# Designing an antibody Fv against a glutathione S-transferase family protein

Target, a glutathione S-transferase family protein from Gammaproteobacteria: MSTTLYGSSSTASLVVHWLLIELGIEHELVLLDFDRREHKAADYLALNPAGRVPTLRIDGLLLTEAAAIALYLADRHPEAGLLPAVGNPASGW

Starting design, with heavy (HC) and light (LC) chains each numbered sequentially: VH: EVQLVESGGGLVQPGGSLRLSCAASGFSSGYSYYHWVRQAPGKGLEWVAYILTDGSQTSYADSVKGRFTISADTSKNTAYLQMNSLRAEDTAVYYCARTRDGYLPPYATLWLDPIPYWGQGTLVTVSS VL: DIQMTQSPSSLSASVGDRVTITCRASQSIFHDLAWYQQKPGKAPKLLIYSASKLQSGVPSRFSGSRSGTDFTLTISSLQPEDFATYYCQQYLSVPLTFGQGTKVEIK

All structures and binding outcomes here are computed predictions, not laboratory measurements.

## Variant 1

Problem: Lysine goes in place of HC Arg100, isoleucine in place of HC Leu112, glutamate in place of LC Tyr49 and phenylalanine in place of LC Leu92. The originals contact, respectively, target Asp59, Arg57, Met1 and the helix bearing Asp43, Ala46 and Leu47. Is this a weaker binder?

Solution: Yes, it is predicted to be weaker. No reliable pose emerges to show which mutation is responsible. The start remains the working design until a variant beats it.

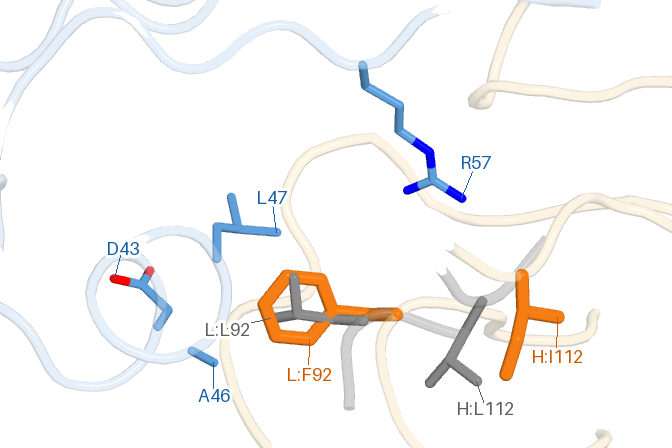
Phenylalanine at LC 92 and isoleucine at HC 112 near target Asp43, Ala46, Leu47 and Arg57, with old side chains gray, new ones orange and target residues blue. Dashes in these pictures mark polar contacts in a single prediction; the text follows the consensus of the predictions, so the two can differ.

## Variant 2

Problem: Put aspartate in place of HC Leu104, which grazes target Leu61, and glutamine in place of LC Tyr49, which rests on target Met1. Which binds more strongly, variant or working design?

Solution: The working design, by a wide predicted margin. The variant cannot be placed confidently; both mutations may remove useful nonpolar surface.

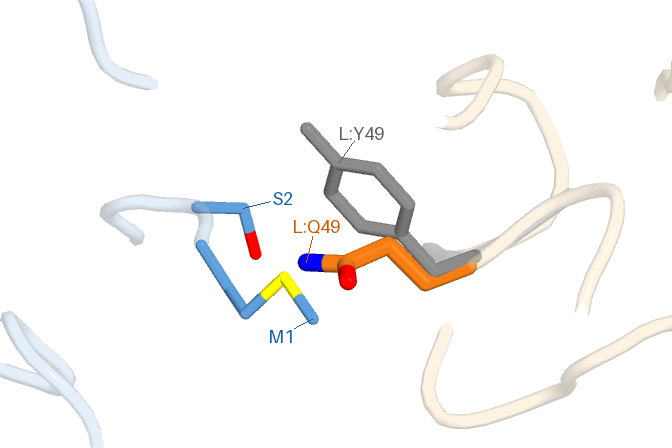
Glutamine at LC 49 near target Met1 and Ser2, overlaid on the earlier pose.

## Variant 3

Problem: Try glycine in place of HC Leu104 and phenylalanine in place of LC Tyr91. The originals only brush target Leu61 and Arg57, respectively. Can this variant out-bind the working design?

Solution: No, it is predicted to fall far short, with no dependable pose. Such slight contacts do not explain the loss, though glycine might loosen the CDR-H3 loop.

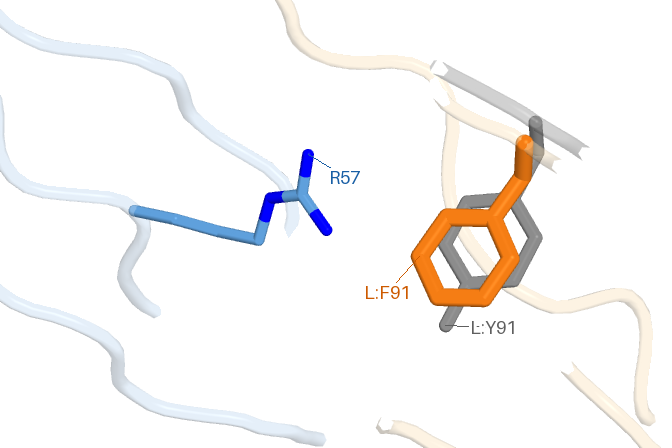
Phenylalanine at LC 91 near target Arg57.

## Variant 4

Problem: Consider aspartate in place of HC Tyr107, which lies against target Leu63, Ala68 and Tyr72, with phenylalanine in place of LC Tyr49, on target Met1. Is this favourable for binding?

Solution: No, it is computed to be strongly unfavourable, and the pose is uncertain. A short, charged side chain probably suits that hydrophobic patch poorly, although the LC mutation may contribute.

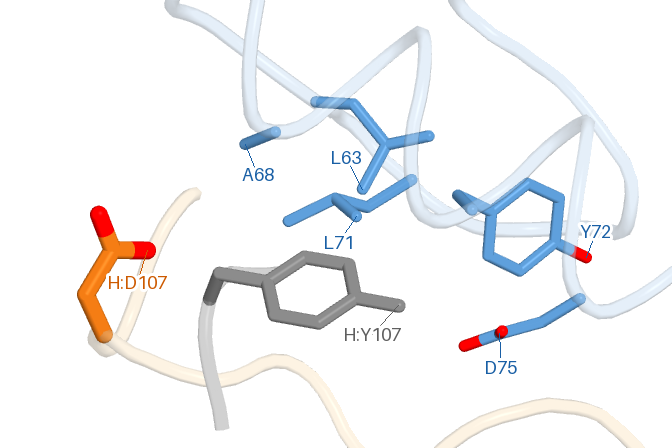
Aspartate at HC 107 near target Leu63, Ala68, Leu71 and Tyr72, overlaid on the earlier pose.

## Variant 5

Problem: Threonine goes in place of HC Leu104, which skims target Leu61, and glycine in place of HC Leu112, whose backbone hydrogen-bonds to target Arg57. What is the likely effect?

Solution: A large predicted loss in binding, with no trustworthy pose. Glycine could still make a backbone bond, so these leucines may matter more for supporting the loop's shape.

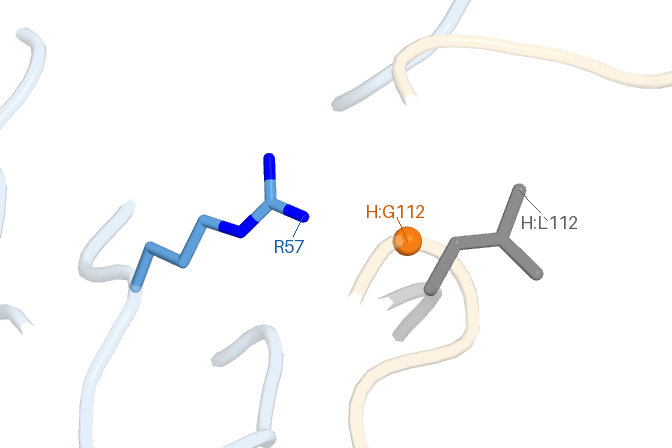
Glycine at HC 112 near target Arg57, overlaid on the earlier pose.

## Variant 6

Problem: Put aspartate in place of HC Tyr103, which grazes target Leu61, and glutamate in place of HC Pro114, which rests on target Met1. Does this strengthen or weaken the complex?

Solution: It strengthens the modelled complex, and the variant becomes the working design. HC Asp103 forms a salt bridge with target Arg76, while HC Glu114 hardly reaches Met1. LC Ser50 loses its hydrogen bond to target Ser2, and LC Leu92 its contact with target Ala46. The new charge pair plausibly outweighs these losses, though neither mutation is tested alone.

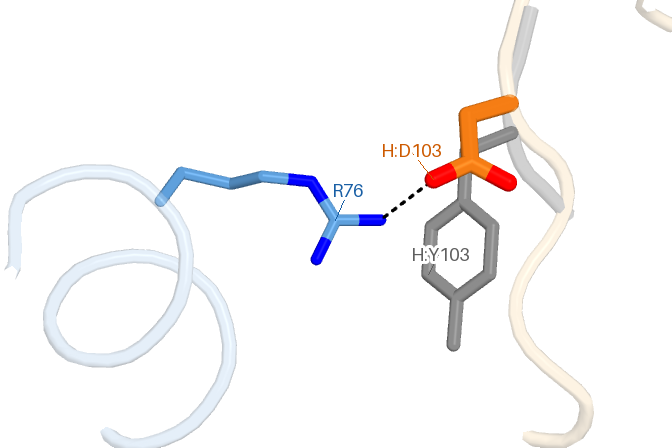
Aspartate at HC 103 near target Arg76.

## Variant 7

Problem: Try glutamate in place of HC Leu112, backbone-bonded to target Arg57, and phenylalanine in place of LC Leu92, which touches target Asp43 and Leu47. Does this make a weaker binder?

Solution: Yes, far weaker by prediction, with no reliable pose. An acid near an arginine does not guarantee a gain: glutamate may unsettle the loop, or phenylalanine may crowd the target helix.

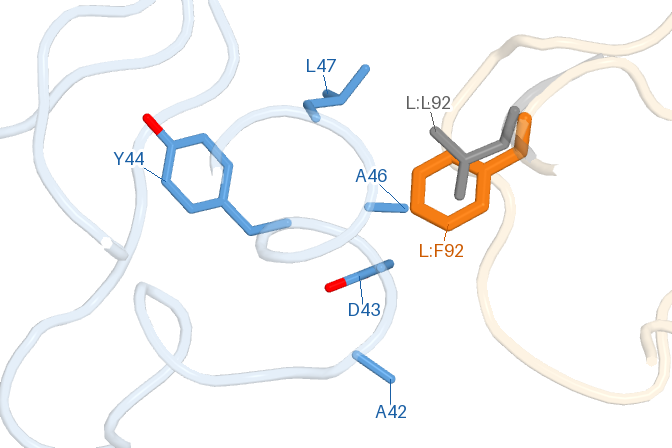
Phenylalanine at LC 92 near target Asp43, Ala46 and Leu47, overlaid on the earlier pose.

## Variant 8

Problem: Leucine goes in place of HC Pro105, phenylalanine in place of HC Trp111 and leucine in place of LC Lys53. The proline meets target Leu61 and Tyr72. The tryptophan touches target Ala46, Leu47 and Leu62 and backbone-bonds to Gly60. The lysine touches target Ser2 and pairs with Glu26. Which design binds more strongly?

Solution: The working design is predicted to be much stronger. The variant's pose is unresolved; losing proline's rigidity, tryptophan's fit or lysine's charge could each matter.

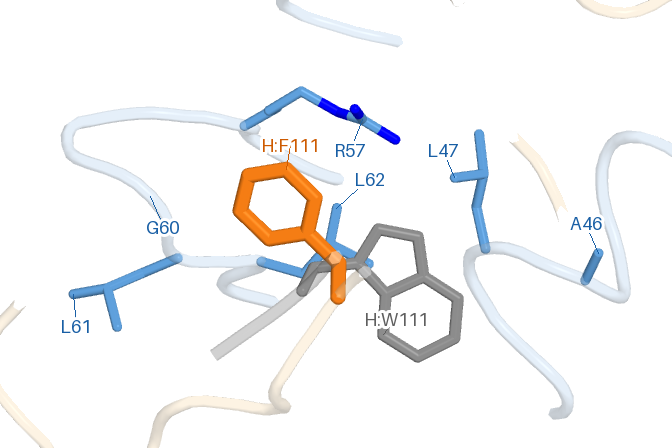
Phenylalanine at HC 111 near target Leu47, Arg57, Gly60 and Leu62.

## Variant 9

Problem: Put isoleucine in place of LC Phe30, nestled among target Tyr6, Val30, Asp43, Tyr44 and Leu47, and tyrosine in place of LC Leu92, against target Asp43 and Leu47. Can this out-bind the working design?

Solution: No, its computed binding falls far short, without a convincing pose. Isoleucine may underfill the aromatic-lined pocket, while tyrosine may be too bulky next door.

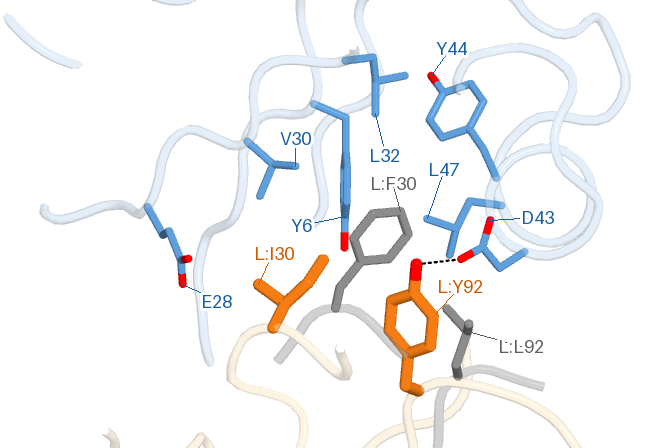
Isoleucine at LC 30 and tyrosine at LC 92 near target Tyr6, Val30, Asp43, Tyr44 and Leu47.

## Variant 10

Problem: Consider arginine in place of LC Asp32, salt-bridged to target Arg57, with glutamine in place of LC Tyr49, on target Met1. Is the change favourable?

Solution: No, it is predicted to be very unfavourable, and no pose is secure. The charge reversal probably turns attraction to target Arg57 into repulsion, though the glutamine also appears in variant 2 and may share the blame.

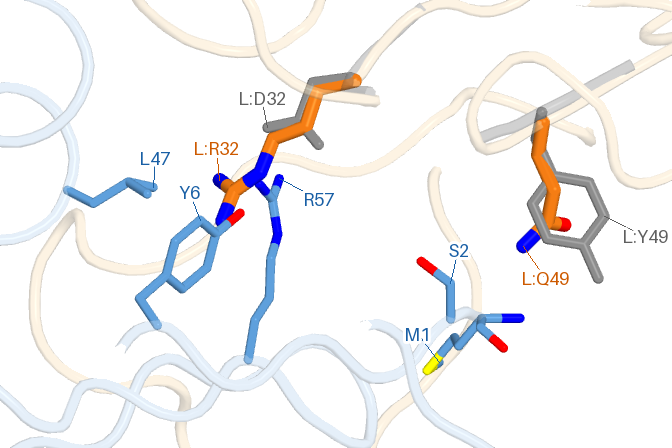
Arginine at LC 32 and glutamine at LC 49 near target Met1, Ser2 and Arg57, overlaid on the earlier pose.

## Variant 11

Problem: Try lysine in place of HC Thr109 and tyrosine in place of HC Trp111. The original backbones bond to target Leu62 and Gly60, respectively, and the tryptophan touches target Ala46, Leu47 and Leu62. What is the likely effect?

Solution: A predicted loss in binding. HC Lys109 keeps its backbone bond. HC Tyr111 touches target Leu47, Arg57 and Leu62 but lacks the Gly60 bond, and HC Ala108 leaves target Leu63. A poorer fit along this strand may outweigh the light chain's regained contacts with target Ser2 and Ala46.

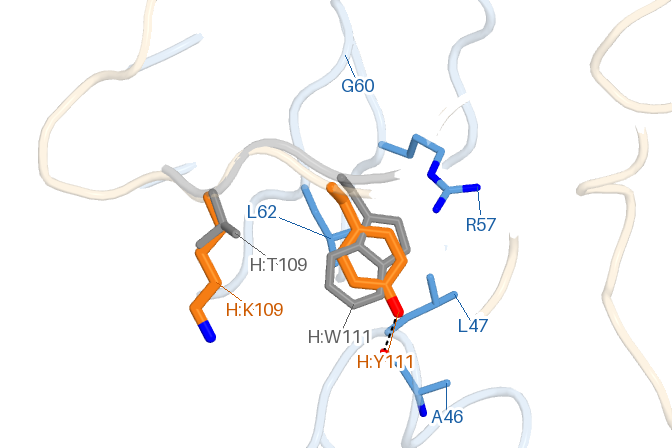
Tyrosine at HC 111 and lysine at HC 109 near target Leu47, Arg57, Gly60 and Leu62.

## Variant 12

Problem: Valine goes in place of HC Gly102, which brushes target Asp59, and phenylalanine in place of LC His31, which touches and hydrogen-bonds to target Thr4. Is the complex strengthened or weakened?

Solution: Strengthened, by prediction, making this the working design. HC Val102 meets target Met1, Asp59 and Leu61, LC Phe31 lies against target Glu28 and Val30, and HC Glu114 gains a hydrogen bond to the backbone of target Met1. Added nonpolar contact at either site probably repays the lost bond.

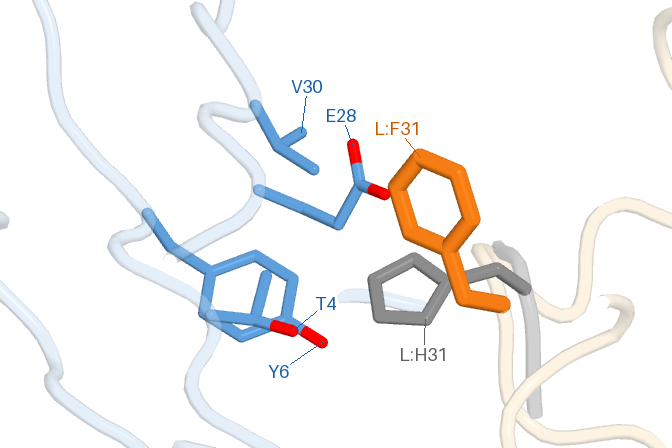
Phenylalanine at LC 31 near target Thr4, Tyr6, Glu28 and Val30.

## Variant 13

Problem: Put proline in place of HC Thr109, backbone-bonded to target Leu62, and serine in place of LC Phe31, against target Glu28 and Val30. Is this a weaker binder?

Solution: Yes, it is expected to be much weaker. The backbone bond survives, but LC Ser31 makes no lasting contact. HC Asp103 loses its salt bridge to target Arg76, HC Tyr107 leaves target Leu63, and HC Glu114 loses its bond to target Met1. Serine seems too small, and proline may distort CDR-H3.

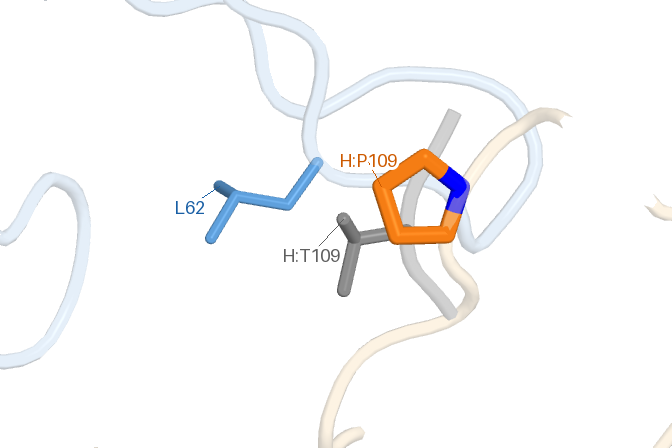
Proline at HC 109 near target Leu62.

## Variant 14

Problem: Try leucine in place of HC Arg100, tyrosine in place of HC Asp101 and tyrosine in place of LC Lys53. The arginine rests on target Met1, which the aspartate grazes; the lysine touches target Ser2 and salt-bridges Glu26. Which design binds more strongly?

Solution: The working design, by a large computed margin. HC Leu100 still touches target Met1, HC Tyr101 finds no steady partner, and LC Tyr53 hydrogen-bonds to target Glu28. That bond may be a poor substitute for the salt bridge, though the HC mutations could also hurt.

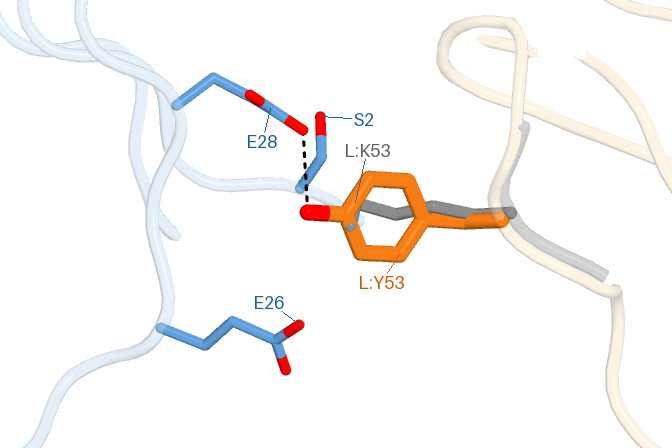
Tyrosine at LC 53 near target Ser2, Glu26 and Glu28.

## Variant 15

Problem: Leucine goes in place of HC Tyr33, which has no steady target contact, valine in place of HC Trp111, now against target Leu47 and Leu62, and threonine in place of LC Ser93, which skims target Ala46. Can this out-bind the working design?

Solution: Yes, it is predicted to, and it becomes the working design. HC Val111 fits against target Arg57, Gly60, Leu61 and Leu62 and restores the Gly60 backbone bond, while HC Asp113 gains a salt bridge to target Arg57. The other mutations add no contacts, which suggests, without proving, that compact valine lets the loop sit closer.

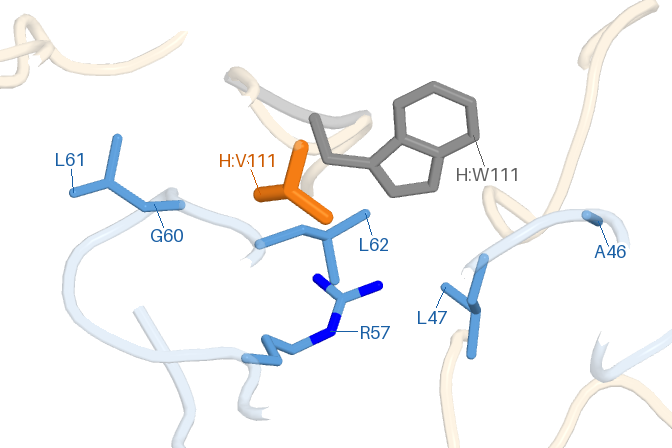
Valine at HC 111 near target Arg57, Gly60, Leu61 and Leu62.

## Variant 16

Problem: Consider threonine in place of HC Ala108, against target Leu61 and Leu63, with asparagine in place of HC Asp113, salt-bridged to target Arg57. Is this favourable?

Solution: No, it is modelled as unfavourable. HC Thr108 keeps only target Leu63, and HC Asn113 reduces the salt bridge to a hydrogen bond. HC Tyr107 also leaves target Leu63, and HC Val111 leaves target Arg57. Extra bulk and lost charge may both loosen the fit.

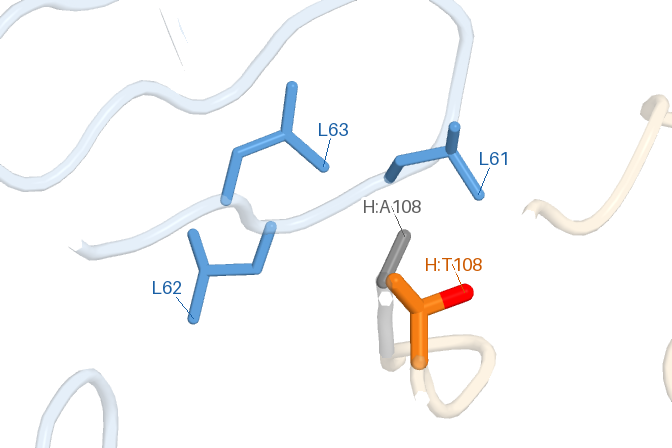
Threonine at HC 108 near target Leu61, Leu62 and Leu63.

## Variant 17

Problem: Put alanine in place of HC Ser32 and threonine in place of LC Val94. Neither original consistently touches the target. What is the likely effect?

Solution: No real change in predicted binding, so the working design stays. The new residues also lack steady contacts, which probably explains the tie.

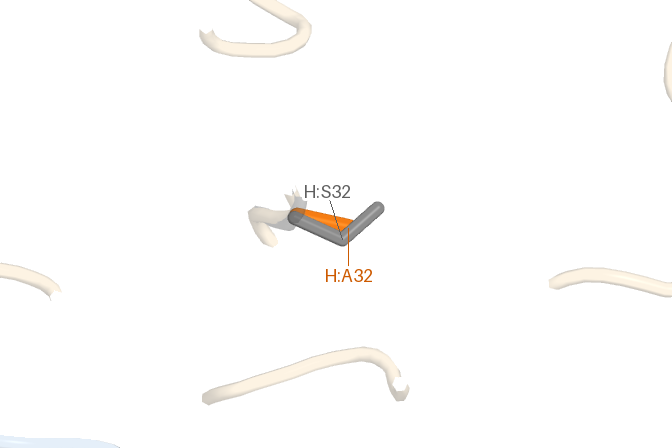
Alanine at HC 32, with no target residue close enough to draw.

## Variant 18

Problem: Try alanine in place of HC Ser32, arginine in place of HC Gln57, valine in place of HC Leu110 and histidine in place of LC Leu92. The first two originals lack steady contacts, the third grazes target Gly60, and the fourth touches target Asp43, Ala46 and Leu47. Does this strengthen or weaken the complex?

Solution: It strengthens the predicted complex, and all four mutations are kept. LC His92 retains target Ala46 and Leu47 and hydrogen-bonds to the backbone of Asp43. HC Asp103 adds a backbone bond to target Arg76. HC Val110 only brushes target Gly60 and Leu61, and the other two remain unengaged. Histidine's small, polar ring plausibly helps, though its effect is not isolated.

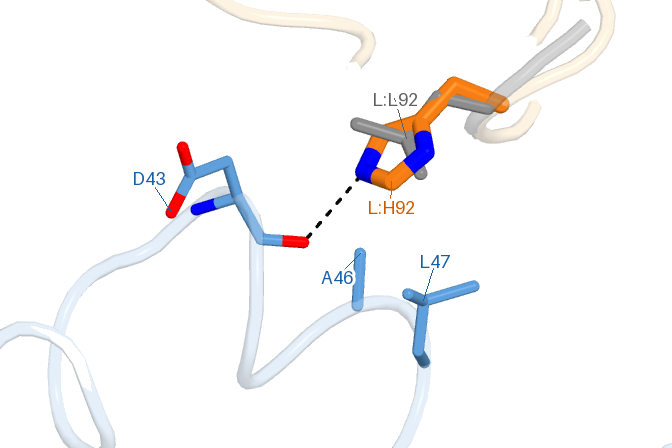
Histidine at LC 92 near target Asp43, Ala46 and Leu47.

## The final design

Variant 18, which inherits the mutations of variants 6, 12 and 15, is the best overall and is predicted to bind far better than the start.

Final sequence: VH: EVQLVESGGGLVQPGGSLRLSCAASGFSSGYALYHWVRQAPGKGLEWVAYILTDGSRTSYADSVKGRFTISADTSKNTAYLQMNSLRAEDTAVYYCARTRDVDLPPYATVVLDEIPYWGQGTLVTVSS VL: DIQMTQSPSSLSASVGDRVTITCRASQSIFFDLAWYQQKPGKAPKLLIYSASKLQSGVPSRFSGSRSGTDFTLTISSLQPEDFATYYCQQYHTVPLTFGQGTKVEIK

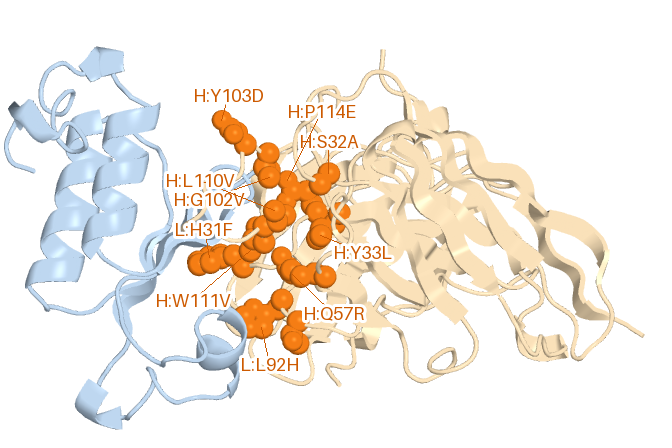
The whole final complex, with the target pale blue, the binder pale orange and side chains that differ from the start as orange spheres.

## What this target wants from a binder

The predictions favour a CDR-H3 lying closely along the target's strand, with backbone bonds from HC 109 and 111 to target Leu62 and Gly60. Compact HC Val102, Pro105, Ala108 and Val111, together with aromatic HC Tyr107, cover the largely hydrophobic surface around target Leu61, Leu63 and Tyr72.

They also favour matching charges: acids at HC 103 for target Arg76 and at HC 113 and LC 32 for target Arg57, plus lysine at LC 53 for target Glu26. Phenylalanines suit LC 30 and 31, tyrosine LC 49, and histidine LC 92.

Because mutations come in groups, the cautions are tentative. Predicted binding falls in variants that break those charge pairs, replace HC Leu104, HC Leu112 or HC Thr109, strip the rings from HC 107, LC 30 or LC 31, or put phenylalanine or tyrosine at HC 111 or LC 92.